User: The target is a toxin from Burkholderiaceae: MRATFVELSSFQKYRADYLTDDEYRLLQEDMLANPEMGDVIKGAGGLRKLRFADKRRNKGKRGGLRVIYYYWVGGTQFWTFTLYDKDEMSDLSSAERKTFAEMLQGEIAQRSVR

The starting antibody Fv is: VH: QVQLQESGPGLVKPSETLSLTCTVSGFRKGPNIWHWVRQAPGKGLEWLGVIFLDEHPKYNTPFTSRLTISVDTSKNQFSLKLSSVTAADTAVYYCARTKPTGMLHWGQGTLVTVSS VL: EIVLTQSPDFQSVTPKEKVTITCRASQSVESDLHWYQQKPDQSPKLLIKHASKLQSGIPSRFSGSGSGTDFTLTINSLEAEDAATYYCQQNYELPVTFGQGTKLEIK

In silico complex, binder last:
């Protein structure tokens, strides 16, 4: 399948701190193979959270990476919002999930007009 | 281990702008949810606002016209500006970060006095 | 805005006694209610998260209960070091709010 990866500013800013270019390519391949692999985040408007561990890296050290994304079926797009280690933001509060939902709705509105 | 340290002037004149910086150390740079909370002497805790993922601020309603929270990722800092201060803004100001468990991790706090 | 009302505002307590502090929310916060202890000149310290989960490193004499709108912090067998101000806090919705605080003193 072919799809567009749209990096939102937080993901774009921090991706290289967590993923090499090769690891990022593997992440993208996993997402293309199964666009709905991430669990739907309750109360976040349709955002998903996926867990990424690159078994080809030597190392259990990064098995806790999380990526927050939206899969837009209509445009065959992945909107990648942010990424973090599980030790940084693994359990979002209800208020934080609602804030993510607002961010998603803003992006949908902006991109639907244009 | 993450450490948060507030810094800024301890004394601000009425009608001026209170400006504080929170310096973050002891962890990898990454996306965060940063809060400011204050406590007037002898009073309770008051949440001022948050900046979500370094760029999406939300402010408590009484402060929406006076408060700005911003991030300088190149310096691992985030800041608070509160304009048009009065004696009612005298408080200990805390910066805080949402930890992986969704609970706040607090800085040490810094007292700001608003006085002529 | 969700208002959290604590009771009592102040209590003077004999060591070894059981202390109960309540927090009532103006609307349901489900289990997104947390308890902090604050001693003079210190930052708040997390005691109980998600209504009833004891934070690591906190003595087992502290416990929490409740859901929805009515929550309780219990200190079984109060110790002198527990003299502090206690706050409930919700993060169910923005703005984040705190209860007005409950000051405990030791007789």
């Amino acid at each position: 399948m072919r799809a567009t990866f749209v990096e939102l500013s937080s993901f774009q800013k921090y991706r290289a701190d967590y993923l090499t270019d090769d690891e990022y390519r593997l992440l993208q391949e996993d997402m293309l193979a199964n666009p709905e692999m991430g669990d739907v985040i309750k109360g976040a408007g349709g955002l998903r959270k996926l867990r990424f561990a690159d078994k080809r890296r030597n190392k259990g050290k990064r098995g806790g990476l999380r990526v927050i994304y939206y899969y837009w079926v209509g445009g065959t797009q992945f909107w990648t919002f942010t990424l973090y280690d599980k030790d940084e933001m693994s359990d979002l509060s209800s208020a934080e999930r609602k804030t993510f939902a607002e961010m998603l709705q803003g992006e949908i509105a902006q991109r639907s007009v244009r | 281990q993450v450490q948060l340290q507030e810094s800024g002037p301890g004394l601000v004149k009425p009608s001026e702008t209170l400006s504080l910086t929170c310096t973050v150390s002891g962890f990898r740079k990454g996306p965060n949810i940063w809060h400011w909370v204050r406590q007037a002497p002898g009073k309770g805790l008051e949440w001022l606002g948050v900046i979500f993922l370094d760029e999406h601020p939300k402010y408590n309603t009484p402060f929406t016209s006076r408060l700005t929270i911003s991030v300088d990722t190149s310096k691992n800092q985030f800041s608070l500006k509160l304009s048009s201060v009065t004696a009612a803004d005298t408080a200990v100001y805390y910066c805080a970060r949402t930890k992986p468990t969704g609970m706040l991790h607090w800085g040490q706090g810094t007292l700001v006095t608003v006085s002529s | 805005e969700i208002v959290l009302t604590q009771s009592p505002d102040f209590q003077s307590v004999t060591p070894k006694e059981k202390v109960t502090i309540t927090c009532r929310a103006s609307q349901s916060v489900e289990s997104d209610l947390h308890w902090y202890q604050q001693k003079p000149d210190q930052s708040p310290k997390l005691l109980i998260k998600h209504a009833s989960k004891l934070q690591s490193g906190i003595p087992s004499r502290f416990s929490g209960s409740g859901s929805g709108t009515d929550f309780t912090l219990t200190i079984n067998s109060l110790e002198a070091e527990d003299a502090a101000t206690y706050y409930c806090q919700q993060n169910y919705e923005l703005p984040v709010t705190f209860g007005q605080g409950t000051k405990l003193e030791i007789k």

How does it sit on the target?

Expert: The structures and binding effects here are all computed, not measured. Numbering runs sequentially along each chain; binder residues are marked VH or VL, and the rest are the target's.

VH Phe52 and VH Leu53 cover a hydrophobic helical patch around Phe100 and Met103. CDR-H1 lies by Tyr14 and Tyr18, CDR-H3 follows the stretch from Asp87 to Asp91, and CDR-L3 hydrogen-bonds to Ser94 and Ala95.

User: Characterise the binding outcome of the first trial, VH I33F + VL Y92I.

Expert: Predicted binding is impaired. VH Phe33 keeps isoleucine's contact with Glu96 but loses Met89. VL Ile92 keeps the backbone bond to Ala95 but drops the one to Ser94. Either loss could matter, and the start remains the working design.

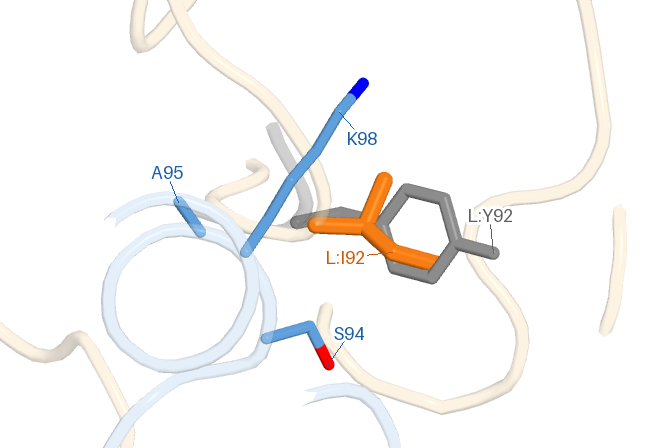
VL Y92I, with the old side chain gray, the new one orange, and target Ser94, Ala95 and Lys98 blue. Here and below, any dashes link polar atoms that lie close in one sampled model; only those that persist from model to model count as bonds in the text.

User: Is binding worse or better with VH P31W?

Expert: Neither; it is predicted to be about the same. This CDR-H1 residue trades Tyr14 for Thr82, Tyr84, Leu92 and Phe100, while VH Phe52 loses Phe100 and Met103. The gains and losses may cancel, and proline stays.

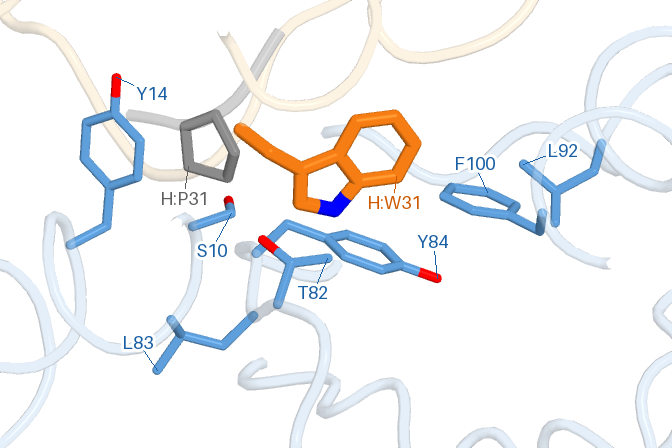
VH P31W with target Tyr14, Thr82, Tyr84, Leu92 and Phe100.

User: Would VH P100D make a stronger or a weaker candidate?

Expert: Stronger, the prediction suggests. Proline in CDR-H3 bonded to Ser90 and Asp91 only through its backbone. Aspartate uses its side chain to bond with Ser90 and the backbone of both residues, which may outweigh the nearby negative charge of Asp91. The edit joins the working design.

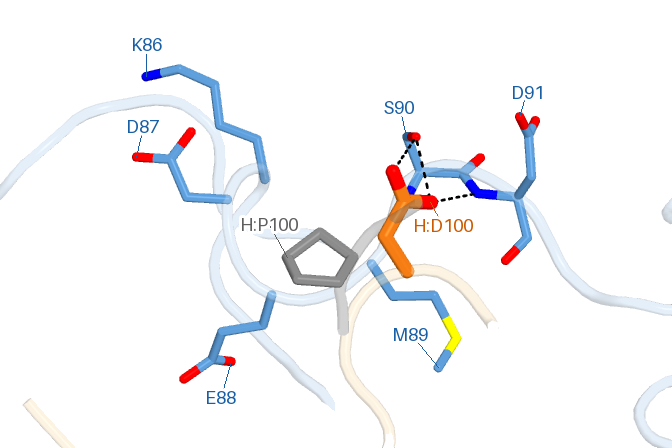
VH P100D with target Glu88, Met89, Ser90 and Asp91.

User: Help me understand how VH G30K affects recognition.

Expert: Modelled recognition looks essentially the same. Glycine's backbone bond to Tyr18 gives way to a lysine salt bridge with Glu88, and VH Asn32 loses its bond to Tyr14. It seems an even exchange, and the edit is set aside.

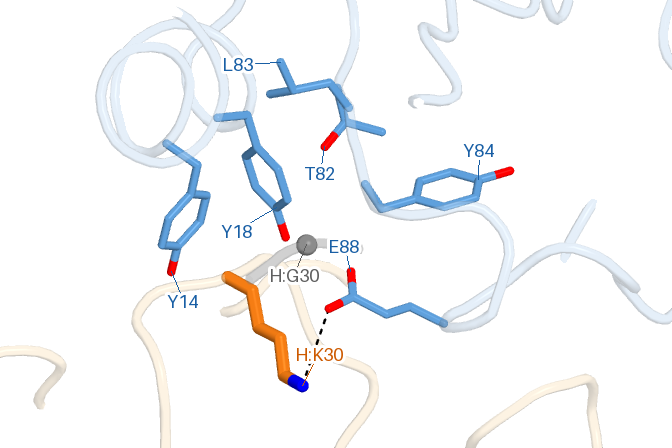
VH G30K with target Tyr14, Tyr18 and Glu88.

User: Does VH K29G + VH T98H represent an improvement?

Expert: Yes, a predicted improvement, and both edits are kept. VH Gly29 gives up lysine's hold on Asp17 and Tyr18, while VH His98 rests against Glu96, which threonine only grazed. VH Phe27 also reaches Glu88, and framework VH Thr73 bonds to Lys13. A more flexible CDR-H1 or a better-filled CDR-H3 contact could be responsible; the trial cannot separate them.

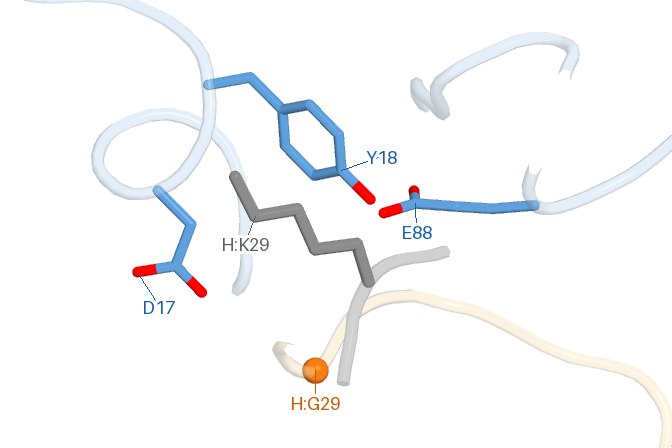
VH K29G with target Asp17, Tyr18 and Glu88.

User: What is the binding outcome of VL D32T?

Expert: Impaired binding is predicted. In CDR-L1, both side chains touch Ser93, but only aspartate hydrogen-bonds to the backbone of Ser94. Threonine probably lacks the reach, so aspartate stays.

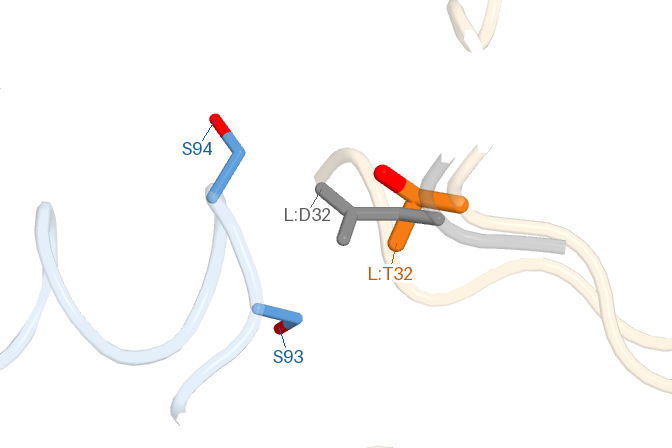
VL D32T with target Ser93 and Ser94.

User: Is binding worse or better with VH G30Q?

Expert: Neither, as modelled. Glutamine bonds to Tyr18 and leans on Glu88, where glycine made little contact, but VH Phe27 loses Glu88 and VH Ile33 loses Glu96. Contacts seem merely redistributed, and the working design keeps glycine.

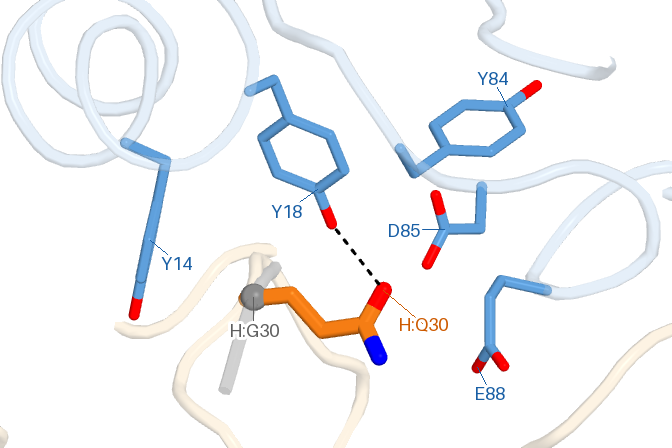
VH G30Q with target Tyr14, Tyr18 and Glu88.

User: Would VH K99N + VL L94T be a stronger or a weaker candidate?

Expert: Far weaker, by prediction. VH Lys99 lay against Asp87 and bonded to its backbone, and VL Leu94 covered Ala95. Their shorter replacements scarcely reach the target. Loosening both CDR3 loops at once may explain the large drop, and neither edit is kept.

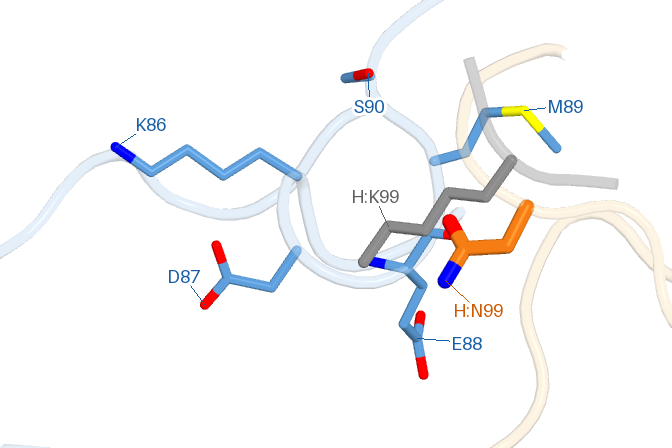
VH K99N with target Asp87, Glu88 and Ser90.

User: How does VH D100H affect recognition?

Expert: It looks essentially the same in the prediction. In the current working design, aspartate rests on Ser90 and bonds to it through the backbone. Histidine offers Ser90 a side-chain bond, suggesting that a polar contact matters more here than negative charge. Aspartate stays.

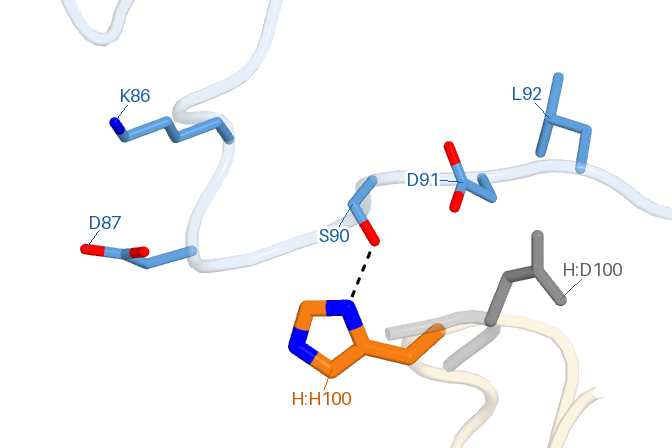
VH D100H with target Ser90 and Asp91.

User: Is VH P31L + VH D54F an improvement?

Expert: No, a predicted regression, so neither is kept. VH Leu31 leaves Tyr14 for Tyr84, Met89 and Phe100. In CDR-H2, VH Phe54 lies against Ser10, Lys13 and Tyr14, but cannot make aspartate's salt bridge to Lys13 or hydrogen bond to Tyr14. That polar loss is a plausible cause, though the edits are not isolated.

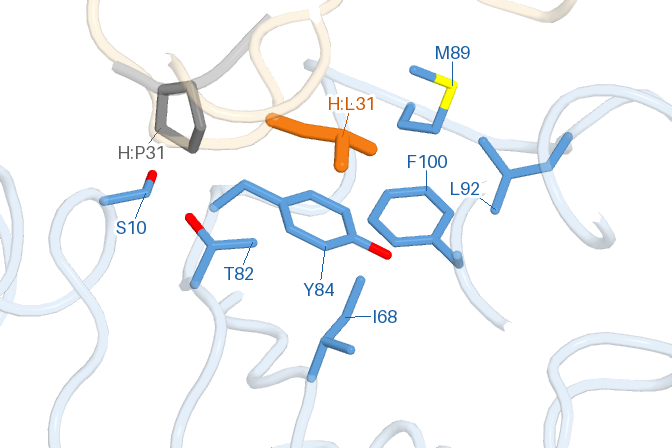
VH P31L with target Tyr84, Met89 and Phe100.

User: Characterise the outcome of VH F52Q + VL N91T.

Expert: Computed binding is impaired. VH Gln52 gains a bond to the backbone of Glu96 but loses the aromatic contact with Phe100. VL Thr91 preserves the backbone bonds yet no longer rests against Ser93. Poorer packing at either site could be the cost, and both edits are dropped.

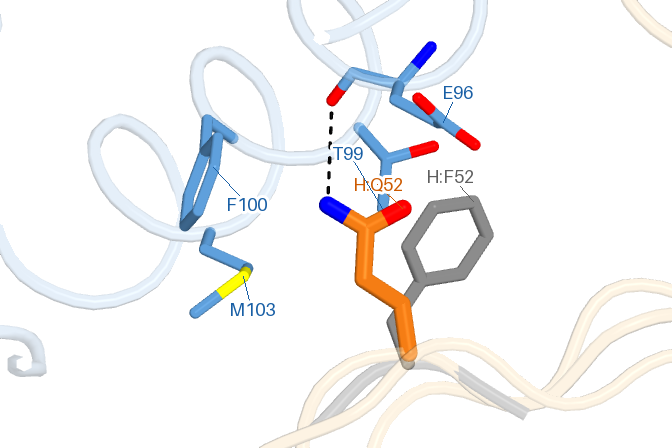
VH F52Q with target Glu96, Thr99, Phe100 and Met103.

User: Is binding worse or better with VH H56Q?

Expert: Worse, as predicted, so histidine stays. Both residues touch Met103 from CDR-H2, so the local contacts don't explain it. Further away, VH Thr73 loses its bond to Lys13 and VH Asp100 its backbone bond to Ser90.

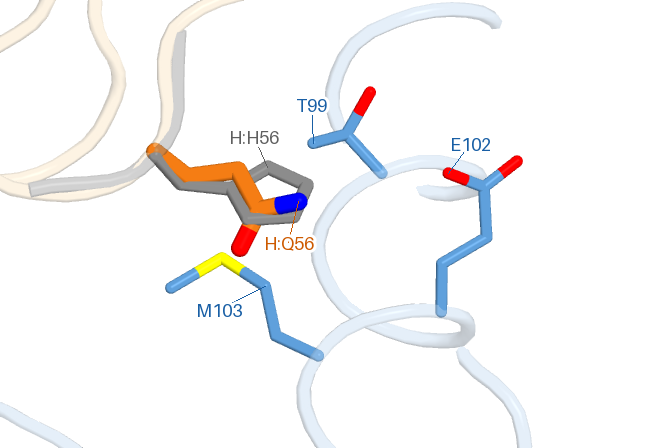
VH H56Q with target Thr99, Glu102 and Met103.

User: Would VH K99N + VH D100G be stronger or weaker?

Expert: It is expected to be weaker. VH Asn99 makes backbone bonds to Ser90 but gives up lysine's grip on Asp87, and VH Gly100 only brushes the loop where aspartate sat. Backbone bonds apparently cannot replace those side-chain contacts. The working design is unchanged.

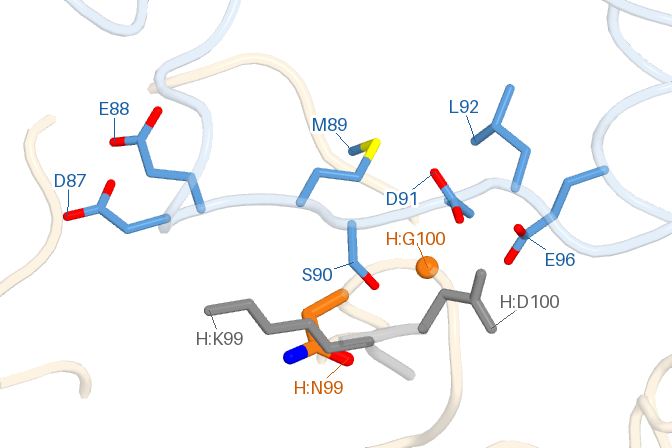
VH K99N + VH D100G with target Asp87, Ser90 and Asp91.

User: What does VH P31M do to recognition?

Expert: Predicted recognition improves, and the edit is carried forward. Where proline touched Tyr14, methionine settles among Tyr84, Met89 and Phe100. Nearby, VH Arg28 picks up Tyr14 and a salt bridge to Asp17, although VH Phe52 loses Phe100. A flexible hydrophobic chain may fit this pocket better than bulky tryptophan. Leucine reached the same three residues, but only in a trial that also changed VH Asp54.

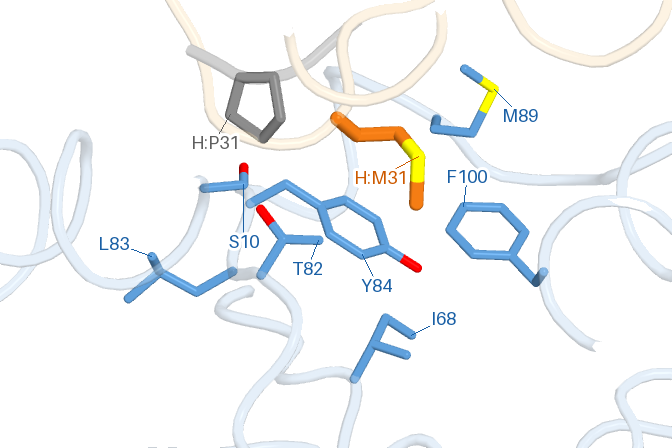
VH P31M with target Tyr84, Met89 and Phe100.

User: Does VH G30N + VL Y92I improve binding?

Expert: No, it is a modelled regression, and neither is kept. VH Asn30 adds bonds to Leu83 and Glu88 beyond glycine's with Ser10, Tyr18 and Thr82, but VH Arg28 loses Tyr14 and Asp17. VL Ile92 loses tyrosine's packing against Ser94. Either disturbance could outweigh the new bonds.

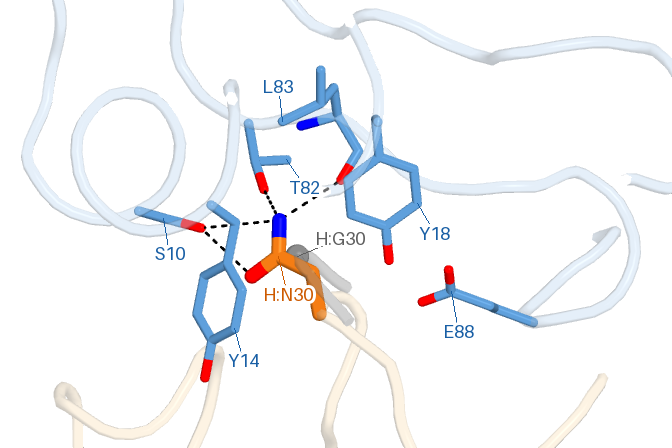
VH G30N with target Ser10, Tyr18, Thr82 and Leu83.

User: Which design is best overall?

Expert: The one with VH K29G + P31M + T98H + P100D, predicted to bind far better than the start: VH: QVQLQESGPGLVKPSETLSLTCTVSGFRGGMNIWHWVRQAPGKGLEWLGVIFLDEHPKYNTPFTSRLTISVDTSKNQFSLKLSSVTAADTAVYYCARHKDTGMLHWGQGTLVTVSS VL: EIVLTQSPDFQSVTPKEKVTITCRASQSVESDLHWYQQKPDQSPKLLIKHASKLQSGIPSRFSGSGSGTDFTLTINSLEAEDAATYYCQQNYELPVTFGQGTKLEIK

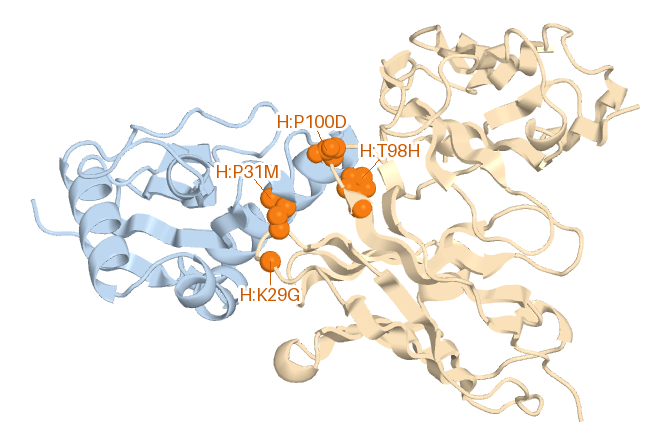
The final complex, with the target pale blue, the binder pale orange, and side chains that differ from the start as orange spheres.

User: What does this target want from a binder?

Expert: The predictions favor a hydrophobic centre: flexible methionine at VH 31 against Tyr84, Met89 and Phe100, with VH Phe52, VH Leu53 and VH His56 around Met103. Beside it, they favor acidic VH Asp54 facing Lys13 and Tyr14.

From Asp87 to Glu96, they favor a long, basic VH Lys99, a polar side chain at VH 100 for Ser90, and VL Asp32 for the backbone of Ser94. VH Gly29 and VH His98 are supported only as a pair, and the case for keeping VH Phe52, VH Asp54, VH Lys99, VL Asn91, VL Tyr92 and VL Leu94 also rests on double edits.

They disfavor shortening the side chains that reach this stretch, swapping hydrophobic packing for polar groups, or trading a salt bridge for a ring. Larger residues at VH 30 bring no predicted gain, probably because their new contacts come at their neighbours' expense.